User: The target is a fimbrial-type adhesion domain-containing protein from Pseudomonadota.

Target sequence: MKRTLIALAMGLSSTAAFANTGKIYFQGTITPGGTCPIELVEPGTGGAILPRVVVGSYHPSYFDTIGKQTRHIPFALRVTPGNGCTINPGEEGYVTFTALYGPEGTNLYSLRPAGARGLALAIQDKSLTNLAPEQESAAYALDDTKPTDMLFYAMYQSTAATVTEGDAASEVTFLVDIK

Starting minibinder: MKKYKIEAMIVDKNEEIDEDDDDWVEIYDIEDIKKKAEKDKDDKNKYIVFFVKAEKGNYYVGLYMPASSTIEFLEDIFEGLKAAGEKLIKKEEQ

Co-folded model of the target and the binder:
């Protein structure tokens, strides 16, 4: 499972009551054609729904210059017409990402605090240019009868001359606008 | 005018990328990408890595696509790689 929330009672010895909580993420879009389900998936027909995008593990020495990026790991946001989702012919998808831990610099996404420093997450749309938090992506042509995978890439990018070791996790949300 | 080139190599999942590998092949059009991917399209452990290199600078857009997925996105991938190359050329002219 993706995440577990643990609640502890005030003033009592902790017991290991780890199993009874969790997070549920709700995502969707509001369009003239109704609500369209959006899934995070491995790109391509039959690609699995992803609980997360794994960017990888890197030695700090890999980041030998400021602004160096790691491998661009593909992921897709899948738009599926039907079941209350109407996509008109010629409509396109536009995606905006929000940085839950805040923006870093002009176009990057901060990592979870208390992890690696000198490093941030970058996201690119199909134009292979960093897509800043709150910036609308390039246009993705949508199919009005079949699922469409909107292809994106995730990578780390150094923001300082020295990248320190630690967890390199981030969280973002997305909004898909169909127009 | 200065040019860029697009190169691709088939790698195993999580394989380290070696810029000096003899297996890098230059990509000129979408058909080159398709041919590269079709060979391994049924192997979930095979990925295509794309580099874009400009003449003066060593650069790198390490697109890392499963071979099977690459076939479904040929146009987007190729157009993105070309746009990346054009940006690299502009940077070198600064």
């Amino acid at each position: 499972m993706k995440r577990t929330l643990i609640a502890l009672a005030m003033g009592l010895s902790s017991t290991a009551a780890f199993a009874n909580t969790g997070k549920i993420y709700f995502q969707g879009t509001i369009t003239p054609g109704g609500t369209c389900p959006i899934e995070l998936v491995e790109p391509g027909t039959g690609g699995a729904i992803l609980p997360r995008v794994v960017v990888g593990s890197y030695h700090p020495s890999y980041f030998d210059t400021i602004g160096k990026q790691t491998r661009h790991i593909p992921f897709a946001l899948r738009v599926t017409p039907g079941n209350g989702c109407t996509i008109n012919p010629g409509e396109e998808g536009y995606v905006t990402f929000t940085a839950l831990y805040g923006p870093e610099g002009t176009n990057l996404y901060s990592l979870r605090p208390a992890g690696a420093r000198g490093l941030a997450l970058a996201i690119q749309d199909k134009s292979l240019t960093n897509l800043a938090p709150e910036q609308e992506s390039a246009a993705y042509a949508l199919d009005d009868t079949k699922p469409t995978d909107m292809l994106f890439y995730a990578m780390y990018q150094s923001t300082a001359a020295t990248v320190t070791e630690g967890d390199a996790a981030s969280e973002v949300t997305f909004l898909v606008d169909i127009k | 005018m200065k040019k860029y080139k697009i190169e691709a190599m088939i790698v195993d999942k999580n394989e380290e990328i070696d810029e000096d590998d003899d297996d890098w092949v230059e990509i000129y059009d979408i058909e080159d990408i398709k041919k590269k991917a079709e060979k391994d399209k049924d192997d979930k452990n095979k990925y295509i890595v794309f580099f874009v290199k400009a003449e003066k600078g060593n650069y790198y857009v390490g697109l890392y696509m499963p071979a099977s997925s690459t076939i479904e996105f040929l146009e987007d991938i190729f157009e993105g790689l070309k746009a990346a190359g054009e940006k690299l050329i502009k940077k070198e002219e600064q």

All structures and binding effects here come from computational prediction, not laboratory measurement.

What's the verdict on the binder replacements Glu72→Leu and Lys87→Asn?

Advisor: Unfavorable: weaker predicted binding. Both sit in the binder's second helix. Glu72 hydrogen-bonds to the backbone and side chain of target Thr45, whereas nonpolar leucine only rests against target Gly44. The shorter Asn87 loses lysine's hydrogen bond to target Thr129. Either loss could matter, and the starting design remains the current lead.

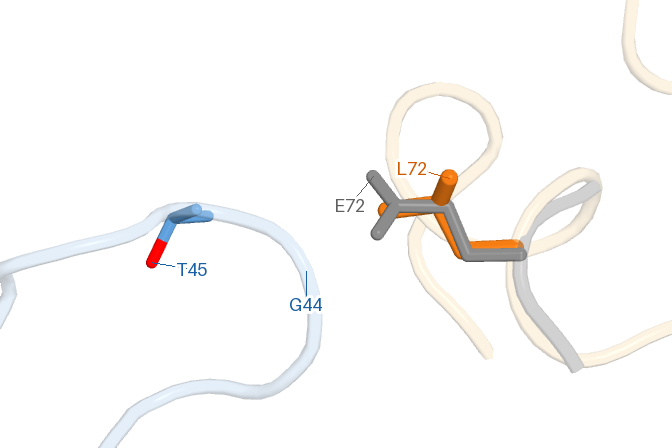
Glu72→Leu near target Gly44 and Thr45, with the old side chain gray, the new one orange and target residues blue. Here and below, any dashes link polar atoms that lie close in one sampled model; some don't hold up in repeat predictions, and the text doesn't count them.

User: Would Glu16→Asp, Tyr64→Leu and Asp76→Asn compromise the binder's hold?

Advisor: Yes, the predicted hold is far weaker, with no reliable placement on the target. Binder Glu16 and Asp76 make only glancing contacts, but Tyr64, in the fourth strand, lies against target Arg71 and Ile73 and pairs backbones with target His72. Losing its broad ring is a plausible cause, though not an isolated one.

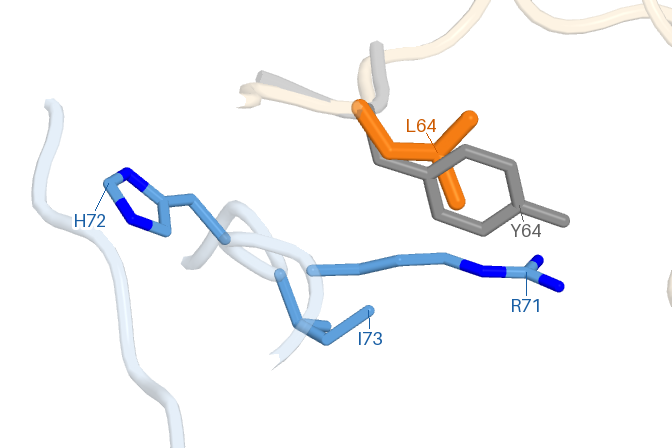
Tyr64→Leu overlaid on the earlier pose, beside target Arg71, His72 and Ile73.

User: Is the variant with Asn14→Gln, Ile17→Trp and Glu72→Leu an improvement on the current lead?

Advisor: No, a predicted step backward. In a binder loop, Gln14 loses a faint contact with target Arg71, while Trp17 leans on that arginine as isoleucine does. Leu72 again gives up both hydrogen bonds to target Thr45, suggesting that this target loop prefers a partner that can accept them.

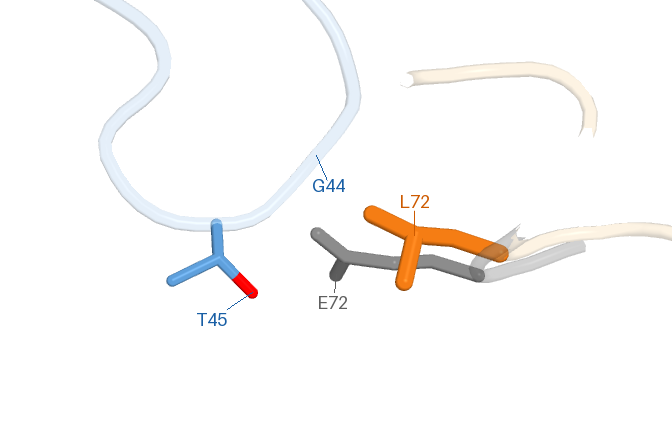
Glu72→Leu beside target Gly44 and Thr45.

User: Sort Asn45→Glu with Gly62→Glu: stronger binder, weaker binder or no change.

Advisor: Stronger binder, as modelled. Binder loop residue 62 keeps its backbone hydrogen bond to target His72 and gains a side chain that lies along target Arg71, forming a salt bridge. Binder residue 45 has no lasting contact before or after, so the charge pair is the likelier cause. The pose shifts, and binder Glu15 and Ile17 loosen from Arg71. This variant becomes the current lead.

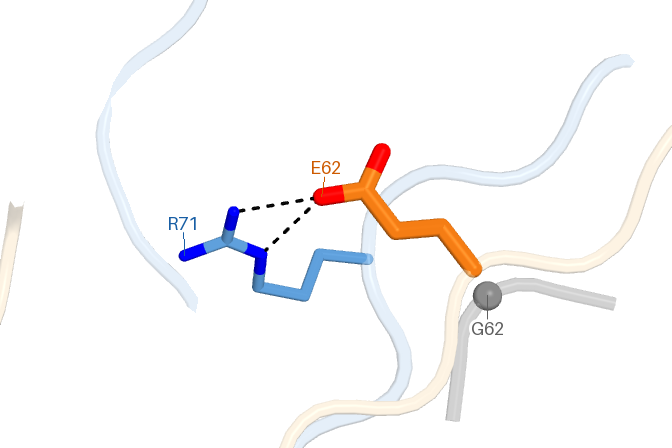
Gly62→Glu beside target Arg71.

User: What's the verdict on Phe73→His and Gly80→Glu?

Advisor: Strongly unfavorable: far weaker predicted binding, and no dependable pose. From the binder's second helix, Phe73 nestles against target Pro43, Gly44, Asp149 and Leu151, a patch that may suit the smaller, more polar histidine poorly. Binder Gly80 just grazes target Lys126, Ser127 and Leu128, where glutamate might crowd the loop.

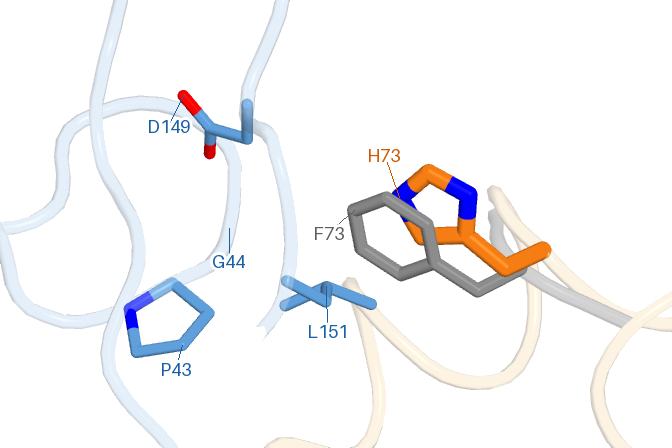
Phe73→His among target Pro43, Gly44, Asp149 and Leu151.

User: Would Tyr60→Arg and Pro66→Leu loosen the hold?

Advisor: Unlikely; the predicted hold stays about the same. In the binder's third strand, Tyr60 hydrogen-bonds to target Tyr62 and touches target Lys68, and arginine keeps neither contact. However, binder Leu66 now meets target Glu42, where proline only brushes target Pro74, and binder Met65 reaches target Tyr153. Gains may offset losses. The current lead stays.

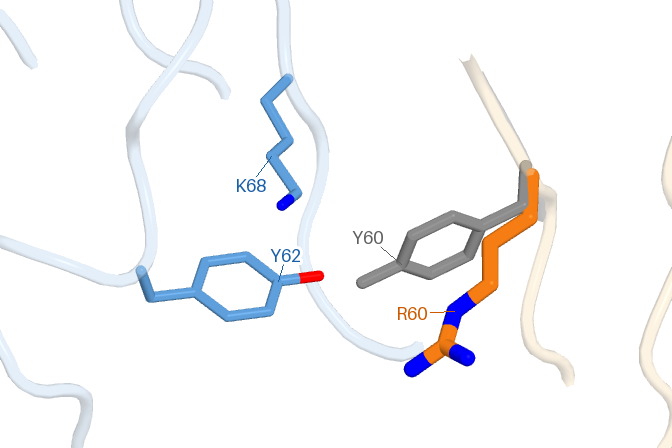
Tyr60→Arg with target Tyr62 and Lys68.

User: Do Asp76→Ala and Lys87→Asn improve on the current lead?

Advisor: No, they are a large predicted step backward, leaving the pose uncertain. Binder Lys87 hydrogen-bonds to target Thr129 and the backbone of target Ser127, and asparagine probably lacks that reach. Binder Asp76 hardly contacts target Lys126, though alanine could remove a longer-range charge attraction.

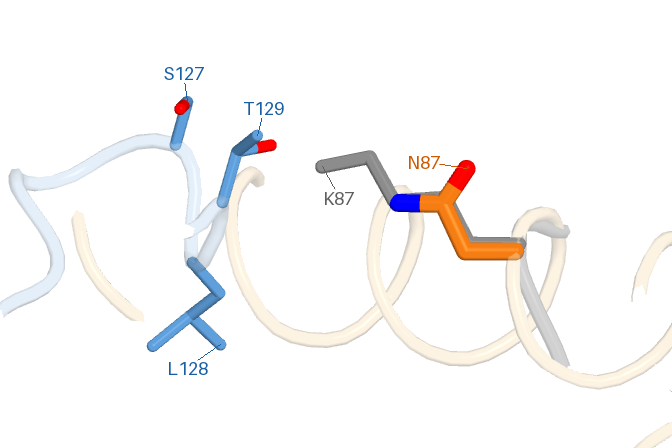
Lys87→Asn overlaid on the earlier pose, beside target Ser127, Leu128 and Thr129.

User: Which bin fits Val61→Pro, Glu62→Leu and Ser69→Glu: stronger, weaker or unchanged?

Advisor: Much weaker by prediction, with no trustworthy pose. In the current lead, Val61 rests on target His72, Glu62 pairs with target Arg71, and Ser69 hydrogen-bonds to the backbone of target Pro43. Proline may distort the binder loop, leucine cannot form a salt bridge, and glutamate lacks serine's hydrogen-donating hydroxyl. Any of these could contribute.

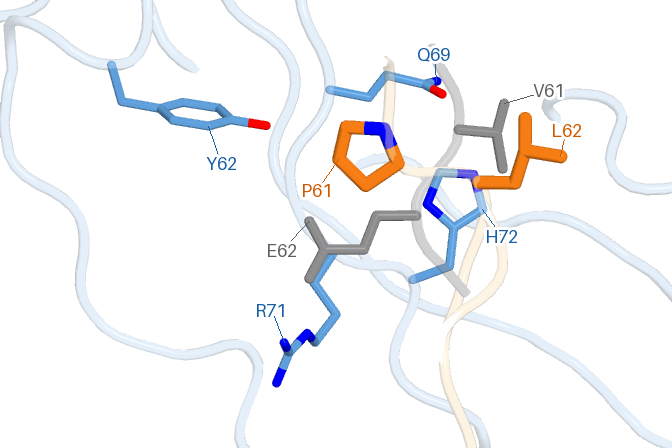
Glu62→Leu and Val61→Pro overlaid on the earlier pose, with target Tyr62, Gln69, Arg71 and His72.

User: What's the verdict on Tyr64→Ser and Asp76→Ile?

Advisor: Unfavorable: computed binding is far weaker. The pose shifts, and binder Ser64 only skims target Ile73 and Pro74, losing tyrosine's contact with target Arg71 and its backbone bond to target His72. Binder Ile76 settles against target Lys126 and binder Ile17 returns to Arg71, apparently without compensating. A small side chain may leave the strand poorly anchored.

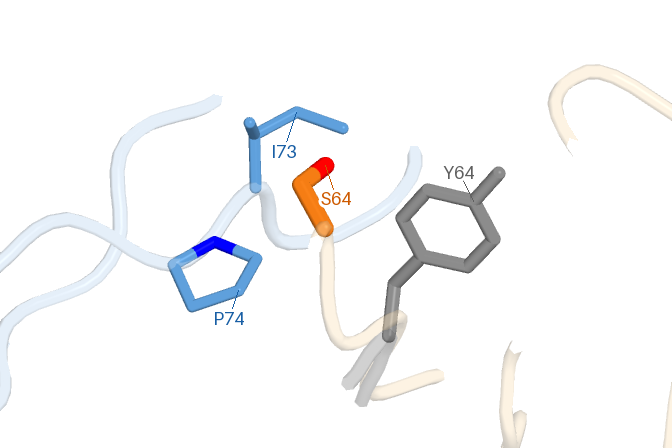
Tyr64→Ser near target Ile73 and Pro74, with the old binder overlaid on the new pose.

User: Would Met65→Ile and Phe73→Ile compromise the hold?

Advisor: Yes, severely, according to the prediction. Binder Ile65 keeps methionine's contact with target Leu151 but not Pro74, and binder Ile73 scarcely reaches phenylalanine's patch. Binder Ser69 and Glu72 also lose bonds to the backbone of target Pro43 and Thr45, although other contacts form nearby. Hydrophobicity alone seems insufficient: shape and reach probably matter too.

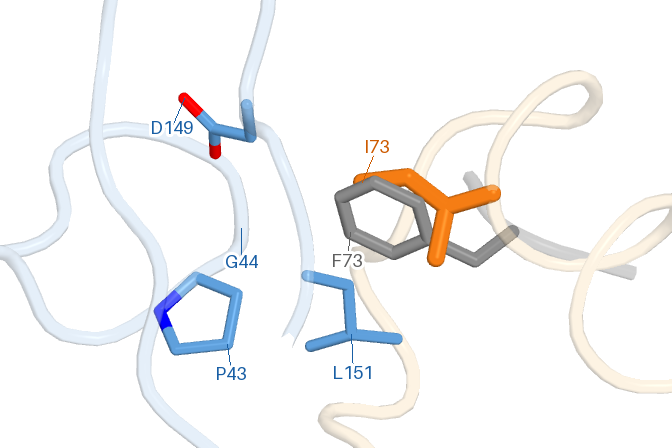
Phe73→Ile with target Pro43, Gly44, Asp149 and Leu151.

User: Is the variant with Ile17→Val, Val61→Thr and Lys87→Arg an improvement?

Advisor: Yes, a predicted improvement, and it becomes the current lead. Binder Arg87 keeps the hydrogen bonds to target Ser127 and Thr129 and adds one to the backbone of target Leu128, plausibly because arginine offers several spread-out donors. Binder Thr61 still rests on target His72, Val17 still grazes target Arg71, and binder Glu15 regains its backbone bond to that arginine. No replacement can take sole credit.

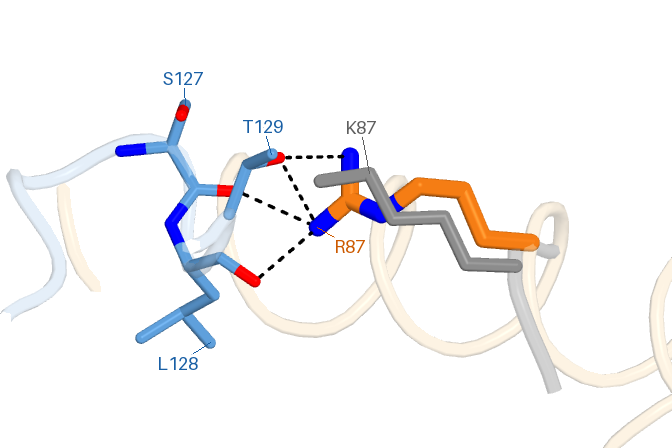
Lys87→Arg beside target Ser127, Leu128 and Thr129.

User: Sort Asp40→Ala, Tyr64→Leu and Pro66→Leu: stronger, weaker or no change.

Advisor: A far weaker binder in the prediction. The pose shifts and neither leucine holds a contact, so binder residue 64 no longer engages target Arg71, His72 or Ile73. Binder residue 40 stays off the interface, and Pro66→Leu also appears in the earlier neutral variant, making the lost tyrosine the main suspect.

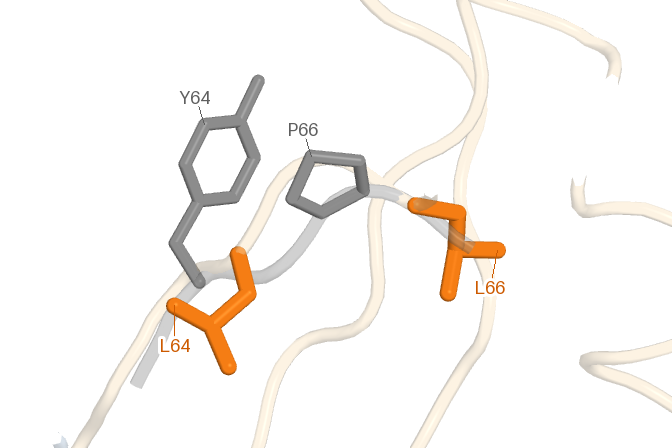
Tyr64→Leu and Pro66→Leu, with the old binder overlaid on the new pose and no target residue close enough to draw.

User: What's the verdict on Met65→Lys, Glu72→His and Phe73→Asn?

Advisor: Unfavorable: far weaker predicted binding, with no settled placement. Binder Met65 lies against target Pro74 and Leu151, a nonpolar surface likely to suit charged lysine poorly. Asn73 lacks the ring that covers the neighboring patch, and binder His72 may not reproduce glutamate's two bonds to target Thr45. The three effects cannot be separated.

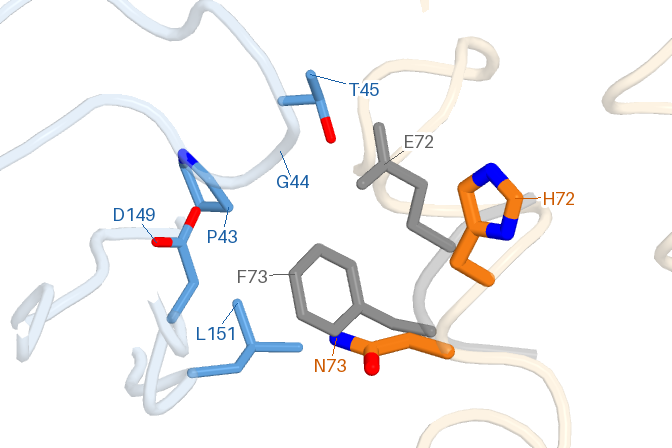
Phe73→Asn and Glu72→His overlaid on the earlier pose, with target Pro43, Gly44, Thr45, Asp149 and Leu151.

User: Would Met9→Lys and Val49→Ser compromise the hold?

Advisor: Unlikely; the predicted hold tightens, so both join the current lead. Their own contacts don't explain it: residue 9, in the binder's first strand, stays off the target, and residue 49, in the second, still only brushes target Arg71. The effect may be indirect, since binder Tyr60 trades its hydrogen bond to target Tyr62 for bonds to target His72 and Gln124, although some packing is lost elsewhere.

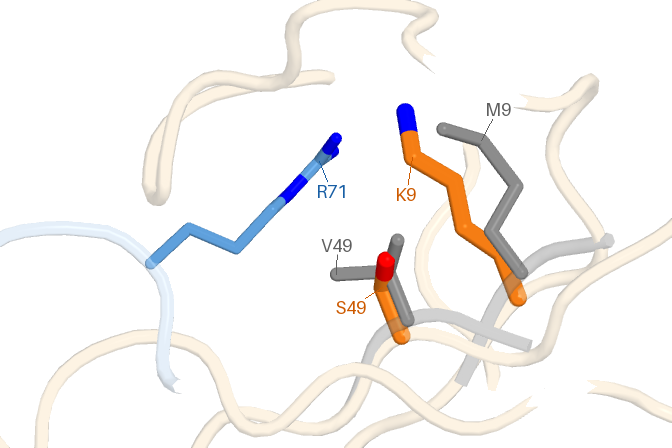
Val49→Ser and Met9→Lys, with target Arg71.

User: Do Glu15→Ala and Tyr64→Ile improve on the current lead?

Advisor: No, a step backward as modelled. The direct contacts offer little explanation: binder Ala15 keeps its backbone bond to target Arg71, and Ile64 preserves tyrosine's contacts with target Arg71, His72 and Ile73. Binder Tyr60, however, leaves target His72 and Gln124 and returns to target Tyr62, which may undo the previous gain.

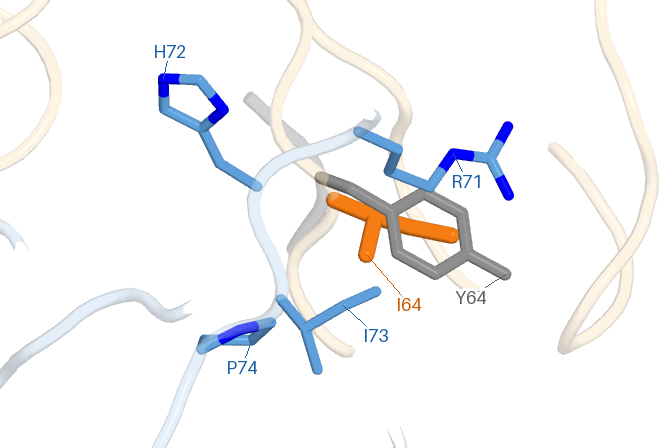
Tyr64→Ile beside target Arg71, His72, Ile73 and Pro74.

User: Sort Tyr60→Phe with Glu72→Lys: stronger, weaker or no change.

Advisor: A far weaker binder, as computed. Binder Phe60 still rests on target His72 and Leu128 but has no hydroxyl to bond with target His72 and Gln124. Binder Lys72 loses the bonds to target Thr45 and brings a positive charge near target Lys126, probably causing repulsion. Binder Met65 also slips off target Leu151 and Tyr153. Both replacements may contribute.

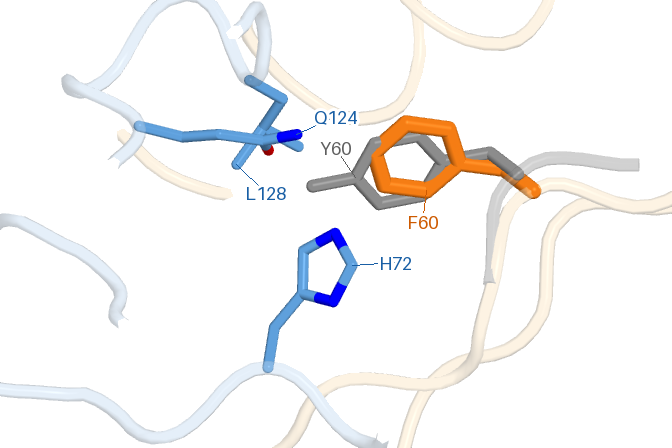
Tyr60→Phe with target His72, Gln124 and Leu128.

User: Which design comes out best, and what does this target want from a binder?

Advisor: The best carries Met9→Lys, Ile17→Val, Asn45→Glu, Val49→Ser, Val61→Thr, Gly62→Glu and Lys87→Arg. It is predicted to bind far better than the starting design, with a confidently modelled interface.

Final sequence: MKKYKIEAKIVDKNEEVDEDDDDWVEIYDIEDIKKKAEKDKDDKEKYISFFVKAEKGNYYTELYMPASSTIEFLEDIFEGLKAAGERLIKKEEQ

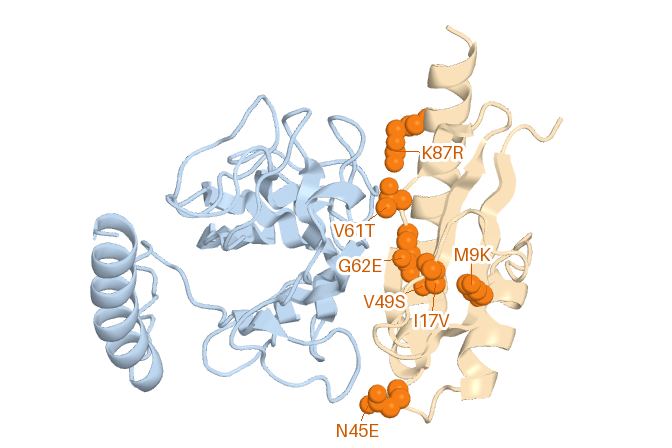
The whole final complex, with the target pale blue, the binder pale orange and side chains that differ from the start as orange spheres.

The predictions favor a binder whose residues 62 and 64 pair backbones with target His72, with glutamate at 62 and tyrosine at 64 both engaging target Arg71. Nonpolar side chains cover the adjoining surface: binder Leu63 and Leu81 meet target Leu128, while the long Met65 and aromatic Phe73 share target Leu151.

Around these, they favor polar groups with enough reach. Binder Glu72 accepts hydrogen bonds from target Thr45, Asp76 forms a salt bridge with target Lys126, and Arg87 donates to the backbone of target Ser127 and Leu128. Binder Tyr60 bonds to target His72 and Gln124, though an earlier variant tolerates arginine there.

The predictions discourage small or aliphatic residues at binder position 64, isoleucine or lysine at 65, leucine, histidine or lysine at 72, smaller or more polar residues at 73, loss of the acid at 76, and asparagine at 87. Because every variant combines replacements, each single-position preference remains an inference.